# Fitting an antibody to a molybdopterin synthase subunit

The surface covered by the binder combines a β-strand, neighbouring loops and short helical stretches. It belongs to the molybdopterin synthase sulfur carrier subunit of an unclassified Synechococcus.

Target sequence: MGETRLSAACTVQVLLFASLRDRAGWSSRPFTLSAHTLCTPQAIWQLLDLGAWPGGVRVAVNQSFVAADHPLNDGDELAFLPPFTGG

The binder is an antibody Fv, with its heavy chain (HC) and light chain (LC) each numbered sequentially.

Starting design: VH: QITLKESGPTLVKPTQTLTLTCTVSGFSLTSYGVNWIRQPPGKALEWLGVILSSGYKAYNAAFMSRLTITKDNSKNQVVLTMNNMDPVDTATYYCARNLTPVSRIGMDYWGQGTLVTVSS VL: DIQMTQSPSSLSASVGDRVTITCKASQDITFNLAWYQQKPGKAPKLLIYDASTRHTGVPDRFSGSGYGTDFTFTISSLQPEDIATYFCQQDTSDEWTFGQGTKLEIK

This is the structural model for those sequences.
Amino acid sequence: MGETRLSAACTVQVLLFASLRDRAGWSSRPFTLSAHTLCTPQAIWQLLDLGAWPGGVRVAVNQSFVAADHPLNDGDELAFLPPFTGG
Amino acid sequence: QITLKESGPTLVKPTQTLTLTCTVSGFSLTSYGVNWIRQPPGKALEWLGVILSSGYKAYNAAFMSRLTITKDNSKNQVVLTMNNMDPVDTATYYCARNLTPVSRIGMDYWGQGTLVTVSS
Amino acid sequence: DIQMTQSPSSLSASVGDRVTITCKASQDITFNLAWYQQKPGKAPKLLIYDASTRHTGVPDRFSGSGYGTDFTFTISSLQPEDIATYFCQQDTSDEWTFGQGTKLEIK
């Protein structure tokens, strides 16, 4: 299991695809989590305020699919993809 | 018409708990996050925290041990609670909504603010 | 955690002058910067977001530019109603921070 360090801010490039992009009004944007917040896809999703984590939303870090609690590193690329239909 | 209005006591004694209510109109708290900001007299703005449309909260680290933000979506109210008030906490307190429901980009509508004085 | 430093702390200018205010971030915030105007006794008013985008209804004499750590706010031709304190604010982090403000006076 990965341990997230609280010694520095974590800045990631957030990518939104398909309906997520349409809802947000942007497709790519940096986001910084402060040093006392665990830097994970789940934390960033909550701070984007896109609603509850819907079943089937997929998350990728540096083009590899990961779990929502995967620890992020400064400079990572984090992508959120909407679920496939039929969810 | 979008409005926000802060209400609550204007005088608080040291060590007491401050409770302020932001009443909103013209938008839904299920769609927009609402921030609390304060400004000591003659000084800079200081962001305190936010409650997002989902109910998720983020706080300024300097205040998180004594600060709580809650809301009631059906009453259009966002409530700031700040424990253990001190004279240095004397400030005008504002509530303000996020510009967009996503990405937390700036604050486009602000309340008029309420001055809270903390003294014996 | 991200510190925002404005320059100058205050300035005086004449009606019609070009006014420039700068804002420096303690780390790279890309374009995640807003500018606010606060007239005496009033709440702040959003002027610019995303470093350079004017908010609805903001006159075109107000502009912003910058990327990374160095940002500039400009009033191209100062008007009497522009007497105010101006604040920058980063919105790239879960914790938002403001600059200390720049007080603008008409001489």

Every structure and every verdict on binding here comes from computation, not measurement. Each trial is compared with the parent sequence, the best design so far. The starting design has no reliably predicted position on the target.

## The HC loops and CDR-L3

In trial 1, the predicted binding call for HC G33H is a loss. An imidazole ring appears where CDR-H1 has no side chain, but neither version docks convincingly, so contacts cannot explain the result.

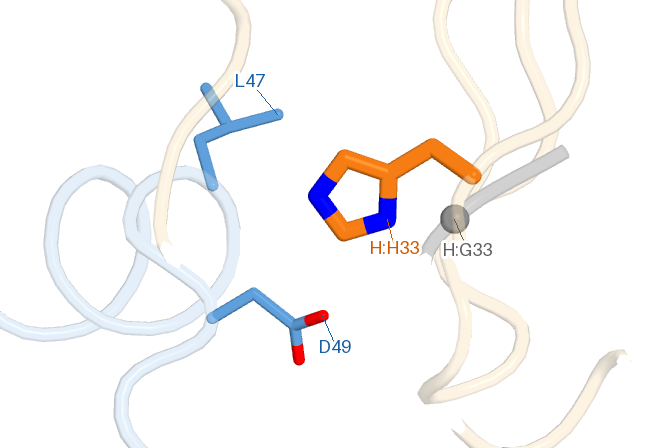
HC G33H near target L47 and D49, with the old side chain gray, the new one orange and target residues blue. The close-ups each come from a single predicted structure, whose polar contacts are dashed; the discussion ignores those that don't recur across predictions.

Trial 2 pairs LC T92L with LC S93D, and essentially no effect on affinity is expected. CDR-L3 gains a hydrophobic side chain and a negative charge, yet the binder's placement stays uncertain. Neither substitution is kept.

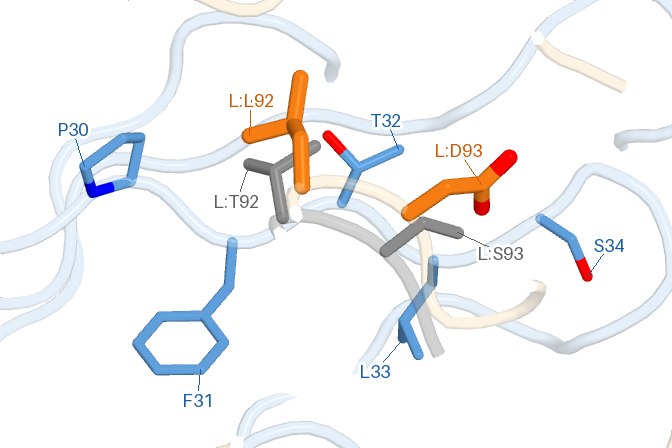
LC T92L and S93D beside target residues P30 through S34.

In trial 3, HC L52W and LC E95F send predicted binding down from the parent sequence. Both introduce aromatic bulk, in CDR-H2 and CDR-L3 respectively, but without a dependable complex the cause is unknown.

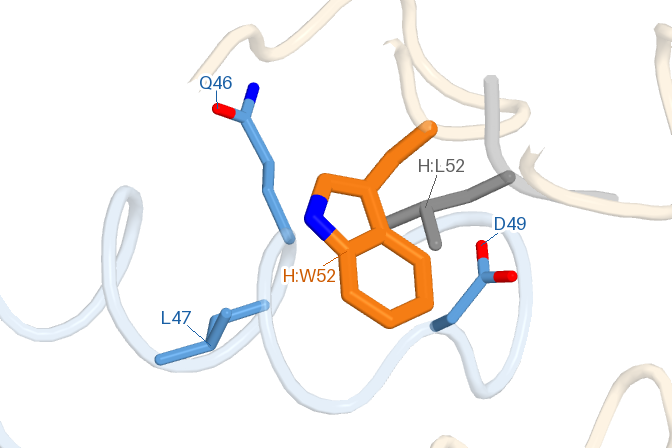
HC L52W near target Q46, L47 and D49.

For LC T92I with LC D94S, trial 4 returns greatly improved modelled binding. A well-defined complex now emerges. LC I92 lies against target P30, F31 and T32, and both new residues make backbone-to-backbone hydrogen bonds with target T32. LC S94 also hydrogen-bonds to target S34, including its backbone, and rests against target L47.

Isoleucine keeps threonine's strand-favouring β-branch while adding hydrophobic surface, and serine removes a charge beside a target leucine. Either could help CDR-L3 pair with the target strand, and their contributions cannot be separated. Both enter the parent sequence.

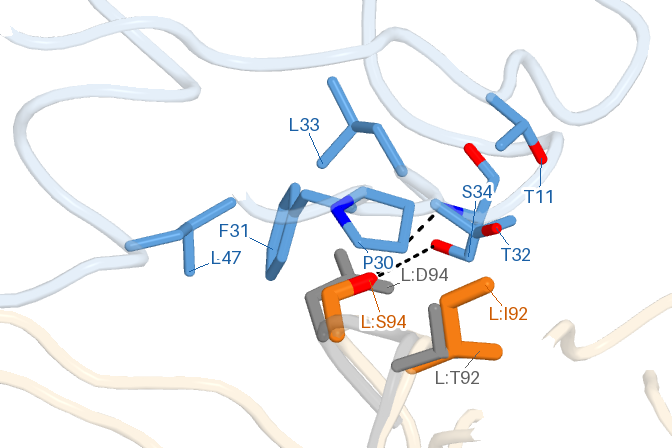
LC T92I and D94S with target T11, P30 through S34, and L47.

## CDR-L2 and target R29

In trial 5, the predicted call for LC D50S is a large loss of binding. The aspartate forms a salt bridge with target R29, whereas serine finds no lasting contact. HC I105 also loses its packing against that arginine, although the LC D91 backbone gains a hydrogen bond to it. A short, neutral hydroxyl apparently cannot replace the charge pair, and LC D50 stays.

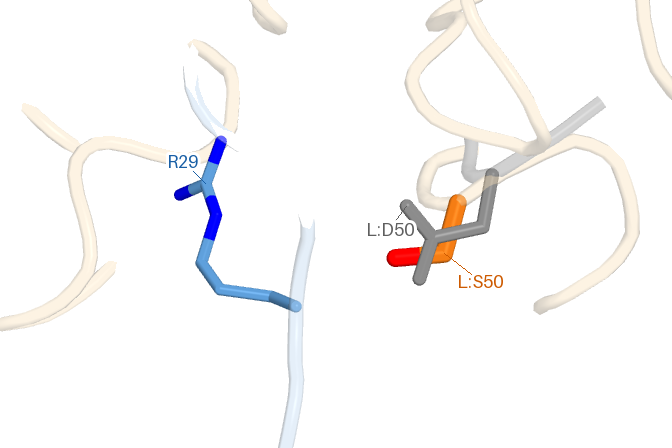
LC D50S beside target R29.

## Around target T32 and L47

Trial 6 combines HC Y56F and LC S94R, and the expected effect on affinity is strongly detrimental. In the parent sequence, HC Y56 leans on target Q46 and L47, while LC S94 bonds to target T32 and S34. The variant can no longer be placed reliably. Arginine may be too long for the serine's site, though the missing tyrosine hydroxyl could also matter.

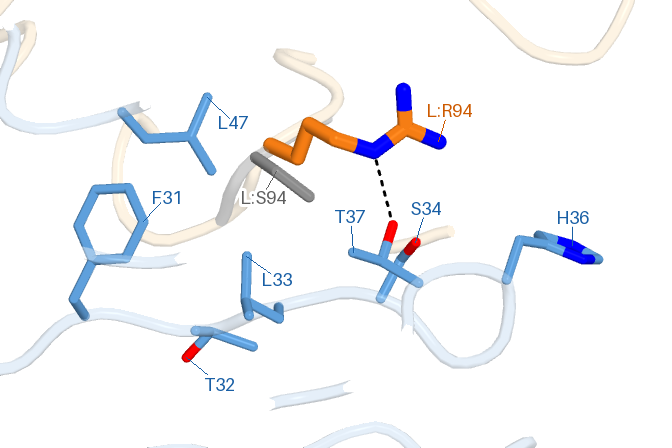
LC S94R among target T32, S34, H36, T37 and L47.

In trial 7, HC S103G and LC S94N move predicted binding up. In CDR-H3, HC 103 trades a hydrogen bond to target W26 for one between its own backbone and that of target L48, perhaps through glycine's conformational freedom. LC N94 preserves the bonds to the target backbone at T32 and S34, and the packing against target L47. It gives up serine's other bond to target S34, but hydrogen-bonds to target T37 and contacts target L33. The amide's longer reach plausibly helps, though neither substitution is isolated. Both are carried forward.

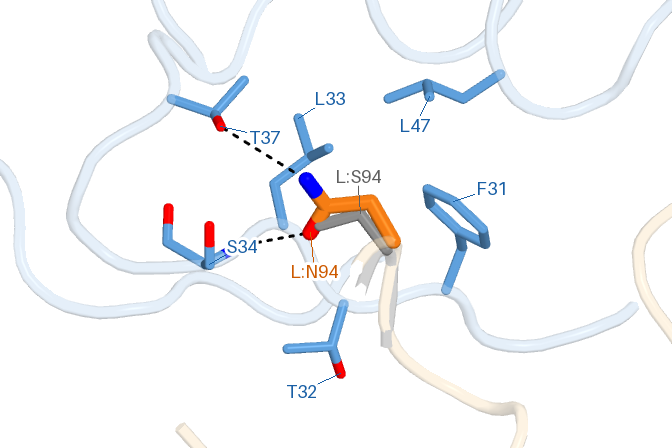
LC S94N with target T32, L33, S34, T37 and L47.

For HC G103L with LC S93Y, trial 8 returns severely impaired modelled binding. The glycine bonds to the target L48 backbone and the serine only grazes target T32 and S34; with both enlarged, no convincing complex forms. Leucine may restrict the CDR-H3 backbone, or tyrosine may crowd the target strand.

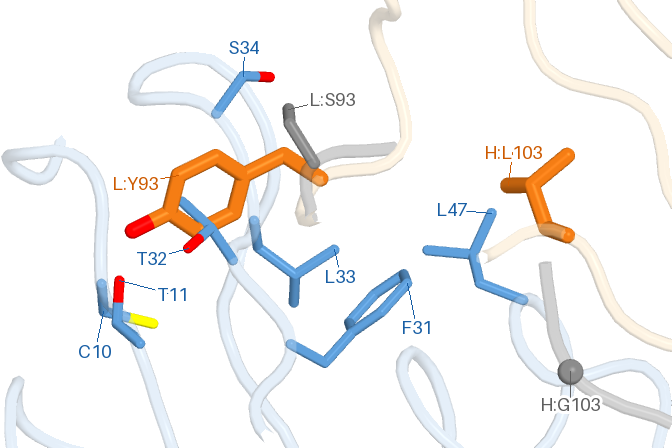
HC G103L and LC S93Y, overlaid on the parent sequence's pose, with target C10, T11, F31 through S34, and L47.

In trial 9, the predicted binding call for LC S93L is a loss. Unlike the lightly engaged serine, leucine nestles against target F31, L33, I44 and L47, and its backbone bonds to that of target T32. However, LC I92 loses target P30 and F31, LC T30 loses target P30, and LC I92 and N94 now press on target S34. The loop seems to shift to bury the leucine, sacrificing more useful packing. LC S93 stays.

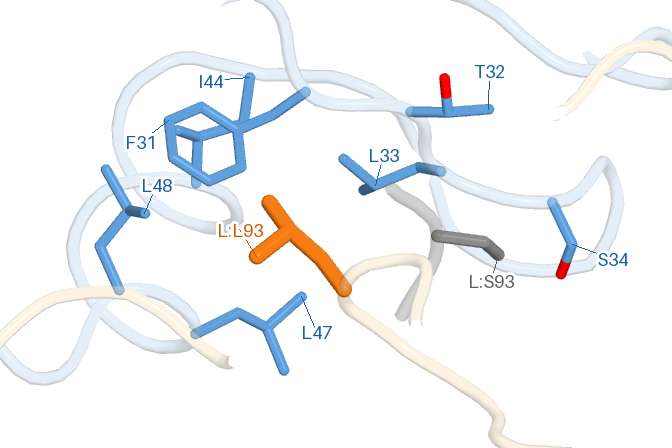
LC S93L among target F31, T32, L33, I44 and L47.

## CDR-L1 and CDR-L3 along the target strand

Trial 10 makes LC T30S, and the expected effect on affinity is beneficial. Threonine sits against target P30, whereas serine only brushes it, and neighbouring LC F31 gains packing against target R29. Removing a methyl group may let CDR-L1 settle with its aromatic ring better placed. LC S30 joins the parent sequence.

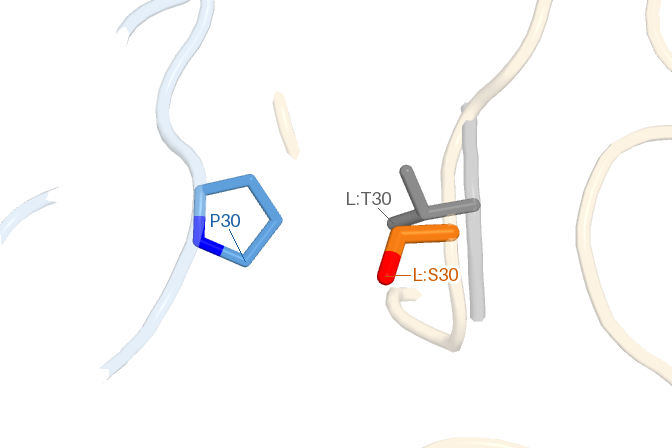
LC T30S beside target P30.

In trial 11, LC S30V and LC N94R send predicted binding far down. Valine restores packing against target P30 while LC F31 loses target R29, echoing the arrangement with β-branched threonine. Arginine retains only target L47 from asparagine's partners, and LC E95 loses its hydrogen bond to target S34. New bonds from HC V102 to target W26 and from LC N32 to target P30 evidently do not compensate. Both substitutions may contribute.

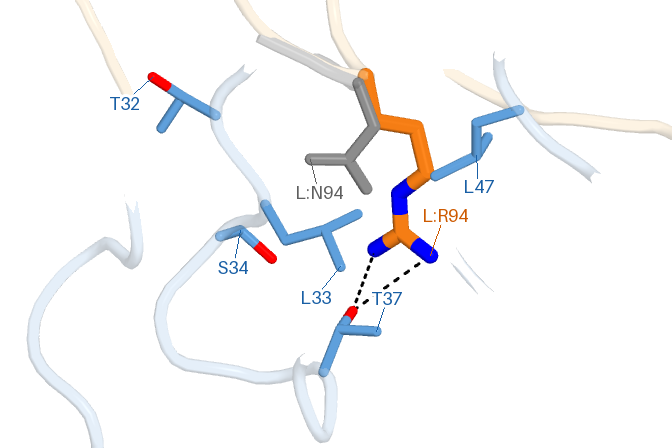
LC N94R with target T32, L33, S34, T37 and L47.

For LC N94Y alone, trial 12 returns greatly impaired modelled binding. Tyrosine still meets target L47 but forfeits the hydrogen bonds to target T32, S34 and T37 and the packing against target L33. LC E95 again loses its bond to target S34, although LC S93 now engages target T32. The site appears to need a compact polar group that can approach the target backbone.

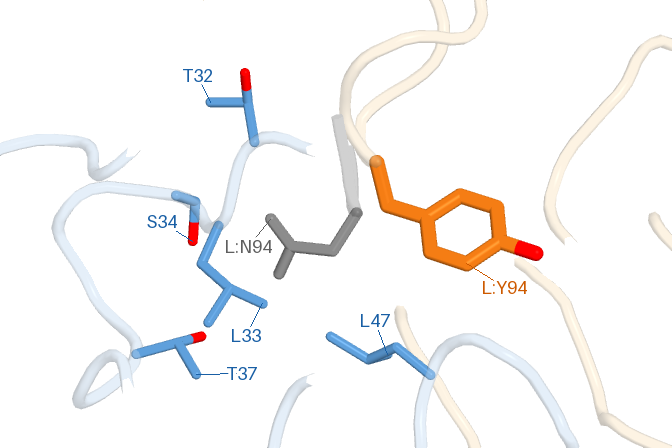
LC N94Y with target T32, L33, S34, T37 and L47.

## Packing near target R29, P30 and L47

In trial 13, the predicted call for HC L52Y with LC I92F is a large loss of binding. In the parent sequence, the leucine contacts target L47 and D49, and the isoleucine covers target P30 through T32. With aromatic rings at both positions, the docking becomes uncertain. A poor steric fit is plausible, but cannot be assigned to either ring.

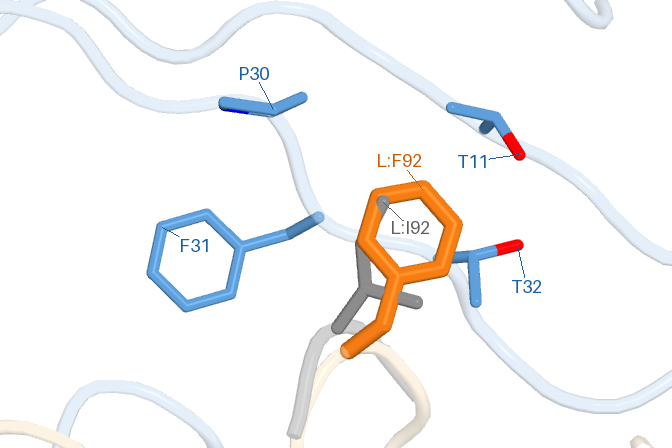
LC I92F near target T11, P30, F31 and T32.

Trial 14 combines HC R104K and HC I105V, and the expected effect on affinity is detrimental. HC 104 remains peripheral, with arginine skimming target L47 and lysine skimming target F31 and L47. Valine, a carbon shorter than isoleucine, scarcely reaches target R29. That weakened packing is the likelier cause, though it is not tested separately.

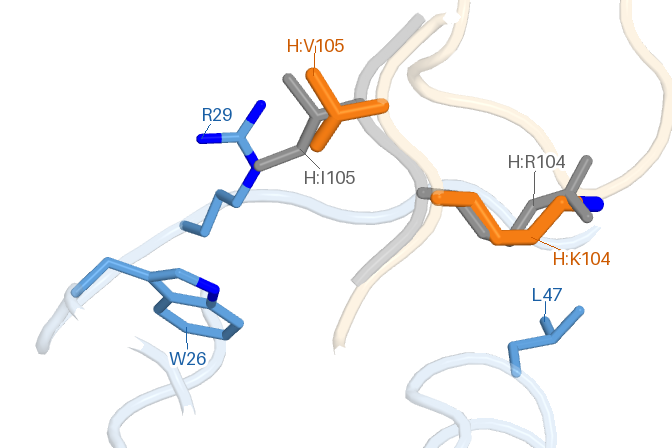
HC R104K and I105V with target W26, R29 and L47.

In trial 15, LC S30D and LC N32Q bring predicted binding down from the parent sequence. Both turn glancing contacts into closer packing, aspartate against target P30 and glutamine against target R29 and P30. These contacts alone do not explain the loss, although threonine and valine at LC 30 also press on target P30 in designs that fare worse than the parent sequence.

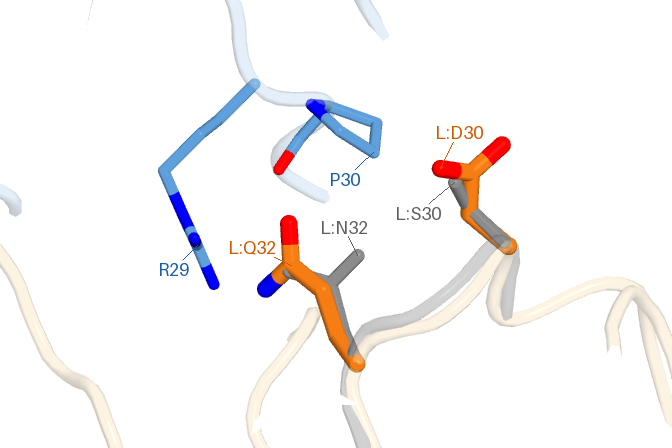
LC S30D and N32Q beside target R29 and P30.

For HC L52Y with LC N94F, trial 16 returns impaired modelled binding. HC Y52 keeps leucine's packing partners and adds a hydrogen bond to the target L47 backbone, while HC V102 gains one to target W26. LC F94 holds on to target T32 and L47 but loses target L33, S34 and T37, and the bond from LC E95 to target S34 disappears. The lost polar contacts probably outweigh the gains. Since HC Y52 is accommodated here, suspicion for trial 13 leans toward LC I92F.

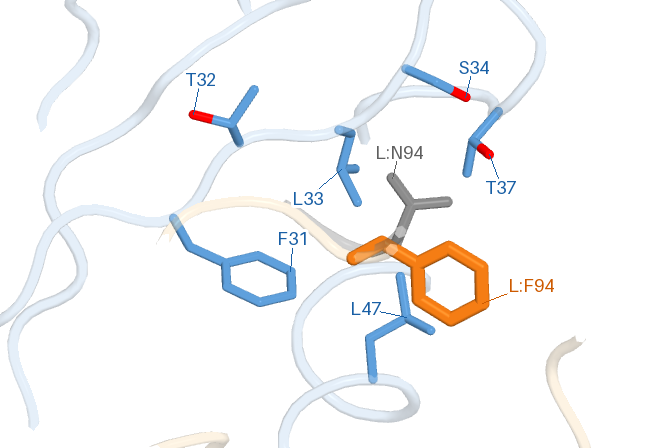
LC N94F with target F31 through S34, T37 and L47.

## The whole interface

The best design is the one from trial 10, which differs from the start by HC S103G and LC T30S, T92I and D94N. Its interface is confidently modelled, and its predicted binding is far better than that of the starting design.

Final design: VH: QITLKESGPTLVKPTQTLTLTCTVSGFSLTSYGVNWIRQPPGKALEWLGVILSSGYKAYNAAFMSRLTITKDNSKNQVVLTMNNMDPVDTATYYCARNLTPVGRIGMDYWGQGTLVTVSS VL: DIQMTQSPSSLSASVGDRVTITCKASQDISFNLAWYQQKPGKAPKLLIYDASTRHTGVPDRFSGSGYGTDFTFTISSLQPEDIATYFCQQDISNEWTFGQGTKLEIK

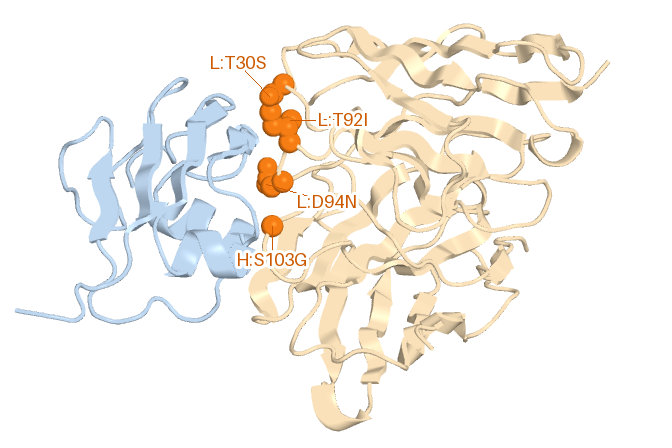
The final complex, with the target pale blue, the binder pale orange and side chains that differ from the start as orange spheres.

The predictions favor a CDR-L3 that pairs with the target backbone at T32. They prefer a branched aliphatic isoleucine at LC 92 and a compact polar residue at LC 94, where asparagine reaches target S34 and T37. Target R29 calls for an acidic partner at LC 50, with hydrophobic support from LC F31 and HC I105. In the favored heavy chain, G103 bonds to the target L48 backbone, V102 contacts target A24 and L50, L52 covers target L47, and S53 and S54 hydrogen-bond to target D49.

The predictions disfavor removing the LC 50 charge, placing aromatic residues or arginine at LC 94, and enlarging the serines at LC 30 and 93. On evidence from paired substitutions only, they also discourage added bulk at LC 92 or HC 103 and a shorter side chain at HC 105. A lightly engaged residue may be best left small, because extra packing there can displace its neighbours' contacts.